Scientist: A methionine sits midway along the strand where this nanobody meets its target, a TonB family C-terminal domain-containing protein from Pseudomonas.

The target sequence is: MFDRYVSPAYPSALRGGRLFASVRVNYDIHHDGSVSGIRVTEQTDQKSANAVLSAVKRWRFKPWEVTEGMPATIGESVHFVFDQERRERRLRMVISWVRRGEV

The starting nanobody is: EVQLVESGGGLVQPGGSLRLSCAASGFTISSYSMAWFRQAPGKEREFVAESQSDGTEAYGASVVGRFTMSRDDSKNTVYLQMNSLRAEDTAVYYCAAGRGPGFRGSFDYWGQGTLVTVSS

Here is the predicted structure of the unmutated complex.
Amino acid sequence: MFDRYVSPAYPSALRGGRLFASVRVNYDIHHDGSVSGIRVTEQTDQKSANAVLSAVKRWRFKPWEVTEGMPATIGESVHFVFDQERRERRLRMVISWVRRGEV
Amino acid sequence: EVQLVESGGGLVQPGGSLRLSCAASGFTISSYSMAWFRQAPGKEREFVAESQSDGTEAYGASVVGRFTMSRDDSKNTVYLQMNSLRAEDTAVYYCAAGRGPGFRGSFDYWGQGTLVTVSS
């Protein structure tokens, strides 16, 4: 569970006329709630990647106790898709998380 | 005093629809990011949707295409239209408010939650 969630700032590349941007980031969640090992695995452009990295670096999770069924570290991947509805001038992002498992 | 009050939760069959409301007082929603989170029994609270002050919309992939967030500035209220509901959508839904993007967005204010139960 998030203890602190921070949204990415709107990528400047979309303000410059790009209609689509995508960023995938892997990271590790430690049992004390901290995040490390943050790395971009896919990106359409560096400005969008920088916006997502800035947000993910500030994420924190509720701590948990390490037990037989609760590992010390969990890997996770997040995928951001940004698009712009050209007729409605709407800025949209779709976010998906995939647990990578125990690390 | 800042308050967020959710309403509109209830029991609905799979495939059904509900509209949640979140009435804000103590601030004007137009300058804030507004969001919905949910928490199912025994699970972690998860992100559902966000409407940023600049009009940017965000959705979790599990709800995109089924849920739509909207604002009504005249009523200082945000809504979550939930269509094609599934059992997995059963949760307490929380409204949240915080600083928008570019202002180091975080959610400082939370409502009490409204229960949505999707069951046949």

Colleague: That is target Met93, whose strand pairs with the nanobody's CDR2, backbone to backbone. Every structure and outcome here is computed, and none is measured. Numbering runs sequentially along each chain, without an antibody scheme, and "the parent" means the best design so far.

Scientist: Take Glu57Asp in CDR2. Glu57 forms a salt bridge with target Arg90 and backbone hydrogen bonds with target Leu91 and Met93.

Colleague: The predicted effect is neutral, so the parent stays. Aspartate preserves the bridge and the backbone pairing, suggesting that either acid can reach.

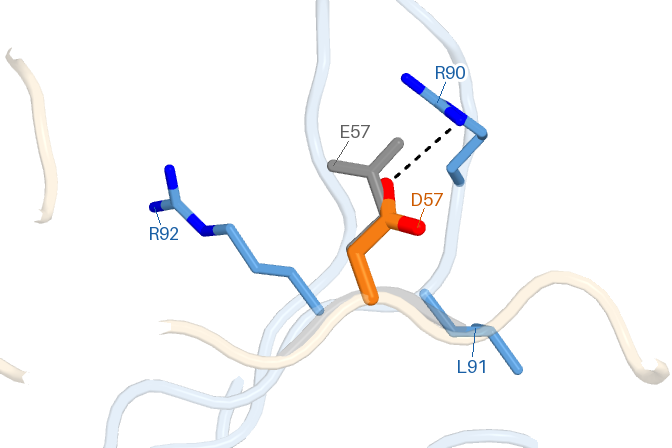
Glu57Asp beside target Arg90, Leu91 and Arg92, with the old side chain gray, the new one orange and target residues blue. In every panel, a dashed line is a polar contact in that particular model; only those that persist from model to model count as bonds in the text.

Scientist: What about Arg104Gly in CDR3? The arginine has no lasting contact with the target.

Colleague: That variant is a better predicted binder and becomes the parent. Glycine only grazes target Val6 and Arg58, so the benefit may come from shedding bulk or letting the loop bend differently.

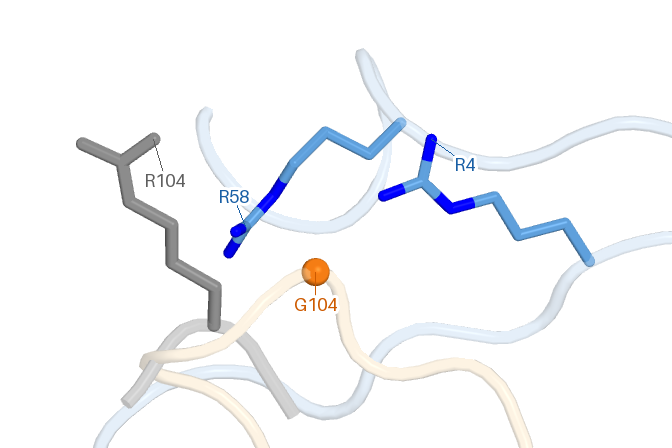
Arg104Gly near target Arg4 and Arg58.

Scientist: Next door is Gly105Leu, where the glycine brushes target Tyr5 and Val6.

Colleague: The calculation disfavors it, and Gly105 stays. Leucine adds just a faint contact with target Ser7, probably too little to repay the lost backbone freedom.

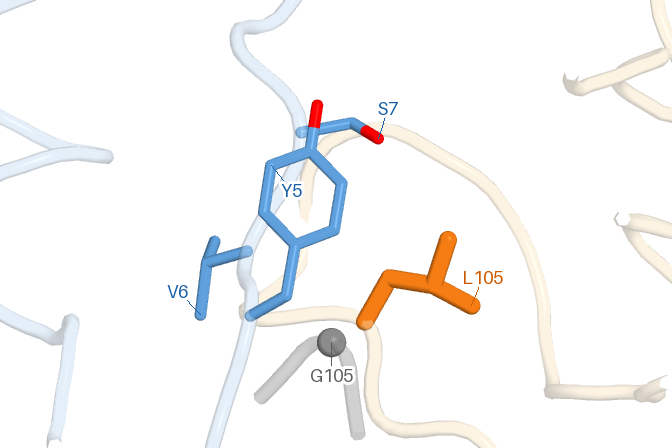
Gly105Leu with target Tyr5, Val6 and Ser7.

Scientist: In CDR2, Asp54 makes a salt bridge to target Arg15. How does Asp54Trp fare?

Colleague: It is a far poorer predicted binder and is dropped. The variant cannot be placed reliably on the target. Losing the charge pair and adding a large ring are both plausible causes.

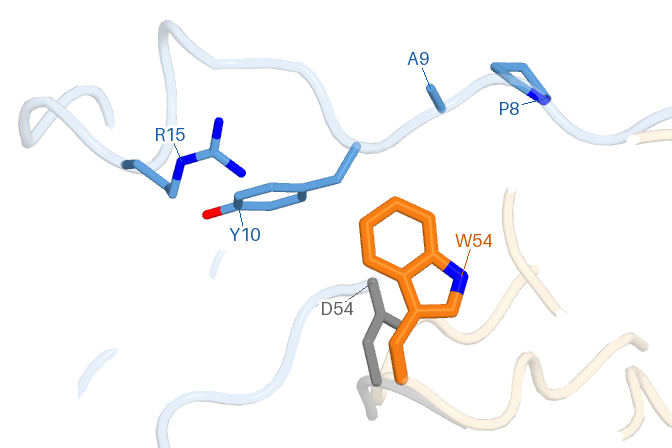
Asp54Trp with target Pro8, Ala9, Tyr10 and Arg15.

Scientist: And Thr56Asn? This CDR2 threonine rests against target Tyr10 and Leu91.

Colleague: The predicted effect is negative, so the parent stands. Asparagine keeps target Leu91 but loses Tyr10, and its polar amide probably suits that hydrophobic patch poorly. Farther away, framework Glu44 leaves target Met1 and approaches the like charge of target Glu76.

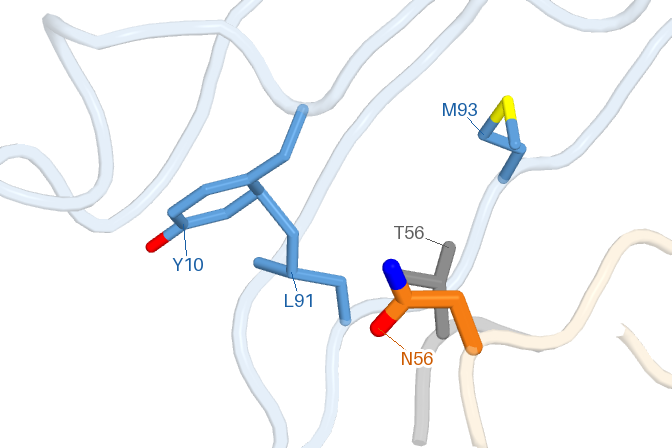
Thr56Asn beside target Tyr10, Leu91 and Met93.

Scientist: Then Thr56Val, starting from the same contacts with target Tyr10 and Leu91?

Colleague: This one is favored by the calculation and carried forward. Valine touches the same two residues. It has threonine's shape with a methyl replacing the hydroxyl, which likely avoids burying a polar group.

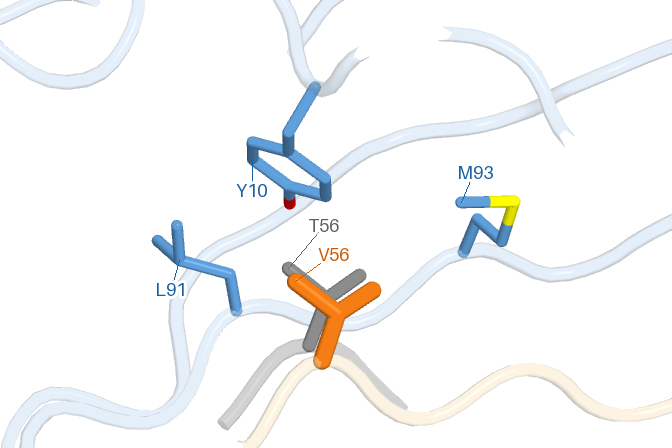
Thr56Val beside target Tyr10, Leu91 and Met93.

Scientist: Gly104Arg restores the original CDR3 residue. In the parent, the glycine lightly touches target Val6.

Colleague: The variant is inferior by the score, so glycine remains. Arginine merely skims target Tyr5, apparently bringing bulk and charge without a useful partner.

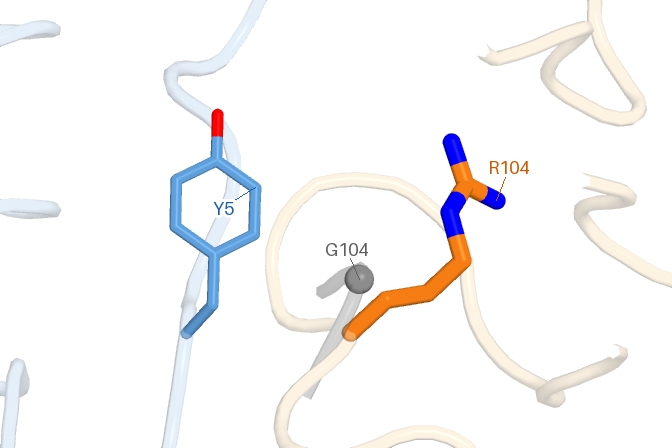
Gly104Arg near target Tyr5.

Scientist: Ala58, on the paired CDR2 strand, lies against target Met93. What does Ala58Val do?

Colleague: It gives a poorer predicted binder, and alanine is kept. Valine reaches both Met93 and Ile95 of the target, but framework Phe47 loses its own contact with that isoleucine. The added bulk seems to displace a neighbor.

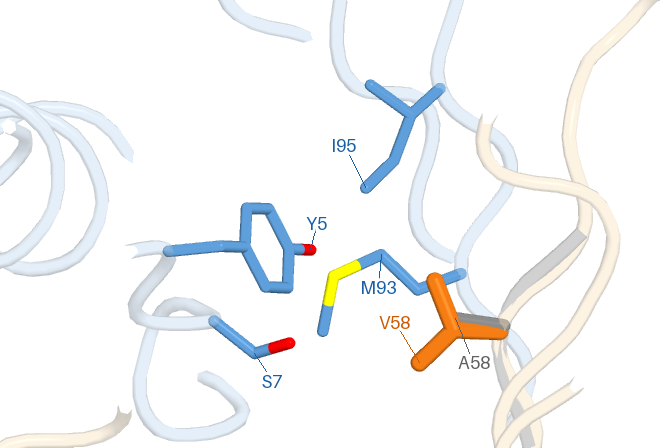
Ala58Val among target Tyr5, Ser7, Met93 and Ile95.

Scientist: And Ala58Thr, at that same contact with target Met93?

Colleague: The calculation strongly disfavors it, leaving the parent unchanged. Like valine, threonine touches target Met93 and Ile95, so the contacts alone don't explain the larger penalty. It may combine crowding with a hydroxyl stranded among nonpolar side chains.

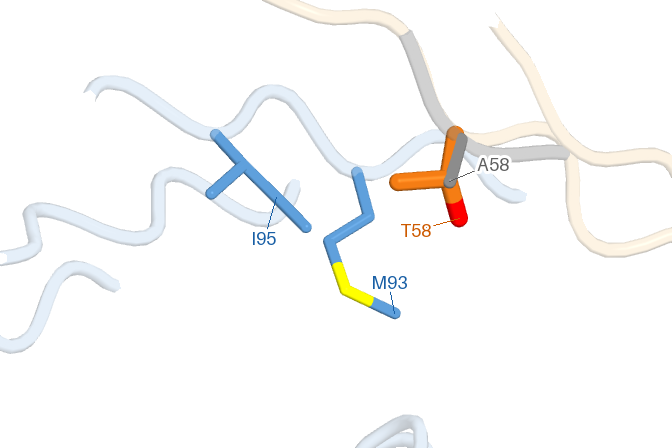
Ala58Thr with target Met93 and Ile95.

Scientist: Consider Glu57Tyr. The glutamate still has its salt bridge to target Arg90 and its backbone bonds to target Leu91 and Met93.

Colleague: That variant is superior by the score and takes over as parent. Tyrosine retains the backbone bonds, and it both packs against and hydrogen-bonds to target Arg90. Binder Tyr59 and the backbone of binder Met69 also gain hydrogen bonds to that arginine, while binder Val64 meets target Arg92. An aromatic ring offers arginine a broad surface, which may help outweigh the lost charge pair.

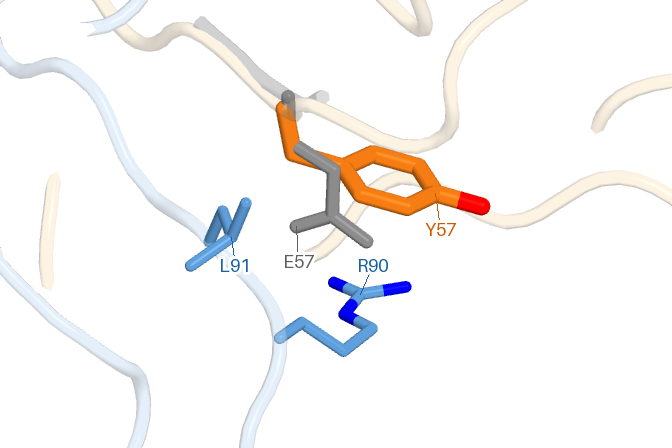
Glu57Tyr beside target Arg90 and Leu91.

Scientist: What of Phe103Tyr + Gly104Lys + Gly105Ala in CDR3? Phe103 has no persistent target contact, the Gly104 backbone now hydrogen-bonds to target Arg4, and Gly105 grazes target Tyr5.

Colleague: The predicted effect is strongly negative, and none of these edits is kept. No trustworthy arrangement of the complex emerges. Replacing both glycines may restrict the loop, in line with the single edits there, but the blame cannot be apportioned.

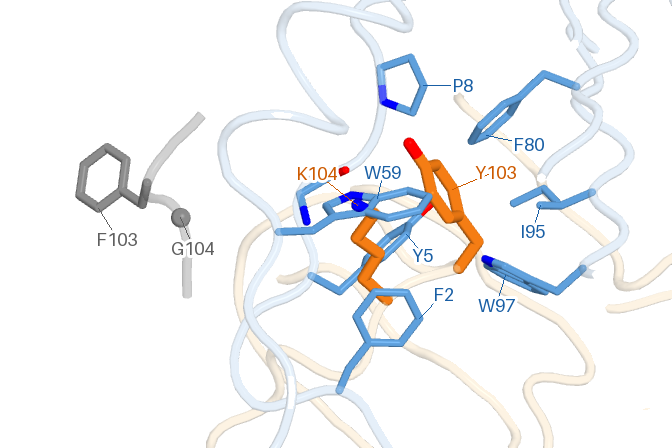
Phe103Tyr + Gly104Lys, with the variant overlaid on the parent's pose, near target Tyr5, Val6, Pro8 and Trp97.

Scientist: Further along CDR3 comes Ser106Gly. The serine makes glancing contact with target Asp3 and Arg4.

Colleague: The score is about level, so Ser106 stays. Glycine brushes target Arg4 and Tyr5, and binder Tyr59 loses its hydrogen bond to target Arg90. The serine side chain appears to contribute little here.

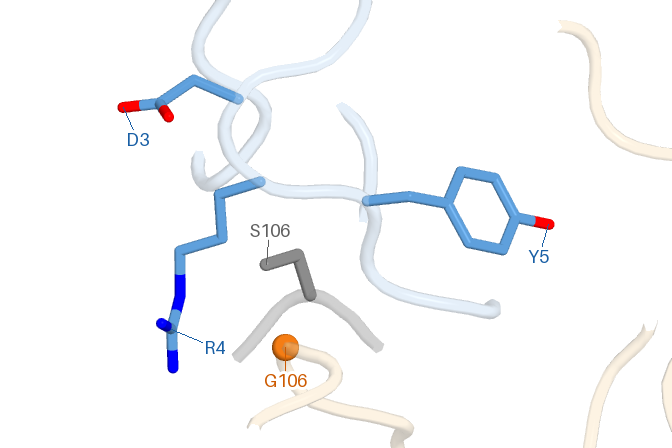
Ser106Gly near target Asp3, Arg4 and Tyr5.

Scientist: Back in CDR2, Val56 sits against target Tyr10 and Leu91. How about Val56Phe?

Colleague: It is far inferior by the score and is set aside. The binder shifts, with the ring against target Arg90 and Leu91 and away from Tyr10. Binder Tyr57 and Tyr59 lose their hydrogen bonds to target Arg90, and binder Val64 leaves target Arg92. The ring probably lacks room in this parent.

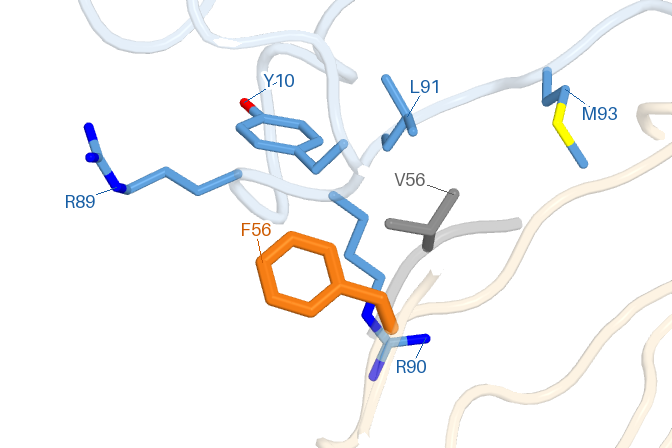
Val56Phe with target Tyr10, Arg89, Arg90, Leu91 and Met93.

Scientist: And Gly55Asp + Val56Phe + Ala58Gly? Gly55 just reaches target Leu91, Val56 contacts target Tyr10 and Leu91, and Ala58 rests on target Met93.

Colleague: Together they make a better predicted binder, which becomes the parent. Phe56 nestles among target Tyr10, Phe82, Leu91 and Met93. Asp55 lies against target Arg90 and forms a backbone hydrogen bond with target Leu91, while Gly58 hardly meets target Met93. Binder Gln52 gains a hydrogen bond to the backbone of target Pro8, although binder Tyr57, Tyr59 and Met69 lose theirs to target Arg90.

Since Val56Phe alone is strongly disfavored, its surroundings matter. Gly58 may make room, or Asp55 may steady the strand, but neither edit is tested alone.

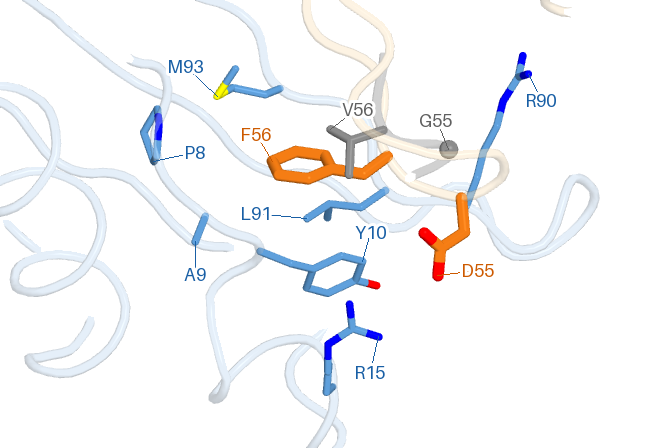
Gly55Asp + Val56Phe among target Tyr10, Arg15, Arg90, Leu91 and Met93.

Scientist: What happens with Gly104Leu, where the glycine's backbone hydrogen-bonds to target Arg4?

Colleague: It is disfavored by the calculation, so Gly104 is retained. Leucine keeps that bond and leans on target Arg58. Meanwhile, target Tyr5 gains a hydrogen bond from binder Glu50 but loses its packing with binder Phe47. As with arginine, a side chain here may disturb a loop shape that glycine allows.

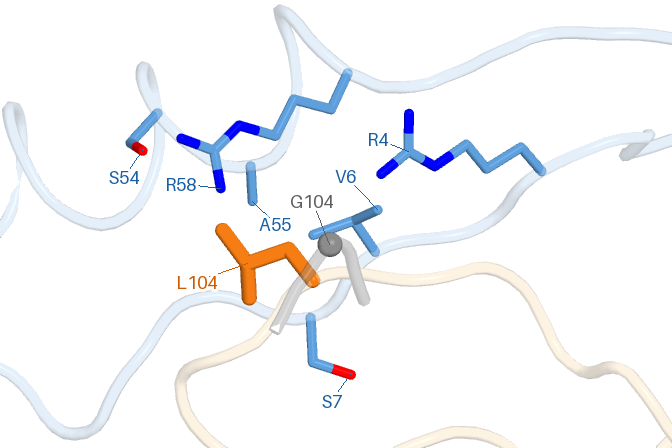
Gly104Leu near target Arg4, Val6, Ser7 and Arg58.

Scientist: And Gln52Gly in CDR2? The glutamine hydrogen-bonds to target Ser7 and the backbone of target Pro8.

Colleague: The predicted effect is large and negative, and the parent stands. Glycine holds no stable target contact. Binder Phe56 loses target Phe82, and binder Tyr59 and Val64 lose target Arg92, though binder Tyr57 picks up target Glu85, Leu91 and Arg92. The glutamine's amide likely anchors CDR2 so that its neighbors pack properly.

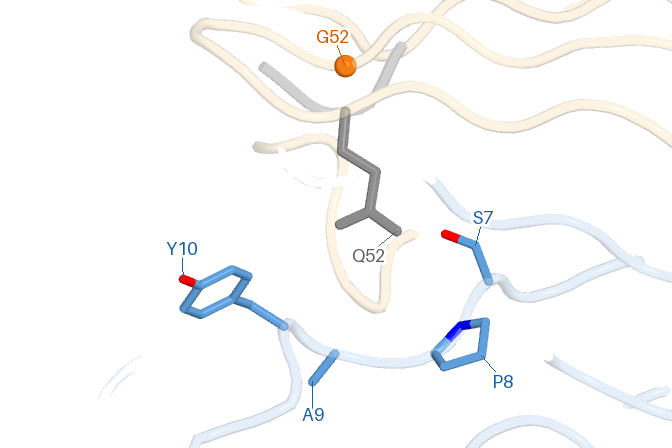
Gln52Gly with target Ser7, Pro8, Ala9 and Tyr10.

Scientist: Which design comes out best overall?

Colleague: The one carrying Gly55Asp + Thr56Phe + Glu57Tyr + Ala58Gly + Arg104Gly. It is a far better predicted binder than the start, with a confidently modelled interface.

Its sequence is: EVQLVESGGGLVQPGGSLRLSCAASGFTISSYSMAWFRQAPGKEREFVAESQSDDFYGYGASVVGRFTMSRDDSKNTVYLQMNSLRAEDTAVYYCAAGRGPGFGGSFDYWGQGTLVTVSS

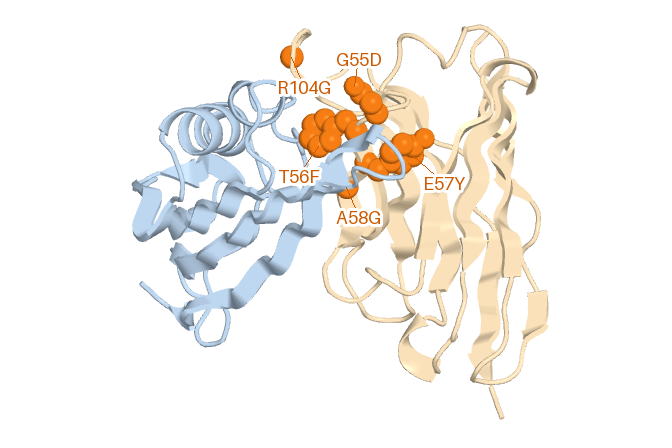
The whole final complex, with the target pale blue, the binder pale orange and side chains that differ from the start as orange spheres.

Scientist: So what does this target want from a binder?

Colleague: The predictions favor a strand paired with its own, with binder positions 55, 57, 59 and 61 bonding to the backbone along target Leu91, Met93 and Ile95. They favor tyrosine at 57 against target Arg90, and a hydrophobic residue at 56: valine, or phenylalanine when accompanied by Asp55 and Gly58. Binder Gln52 is worth keeping for its hydrogen bonds, and Asp54 is much preferred to tryptophan. Framework Phe47 covers target Tyr5, Ile95 and Trp97, though no edit tests it directly.

The calculation disfavors a polar amide at binder position 56, branched side chains at 58, and large replacements for the CDR3 glycines at 104 and 105. Extra contacts seem to help only where the neighboring residues can accommodate them.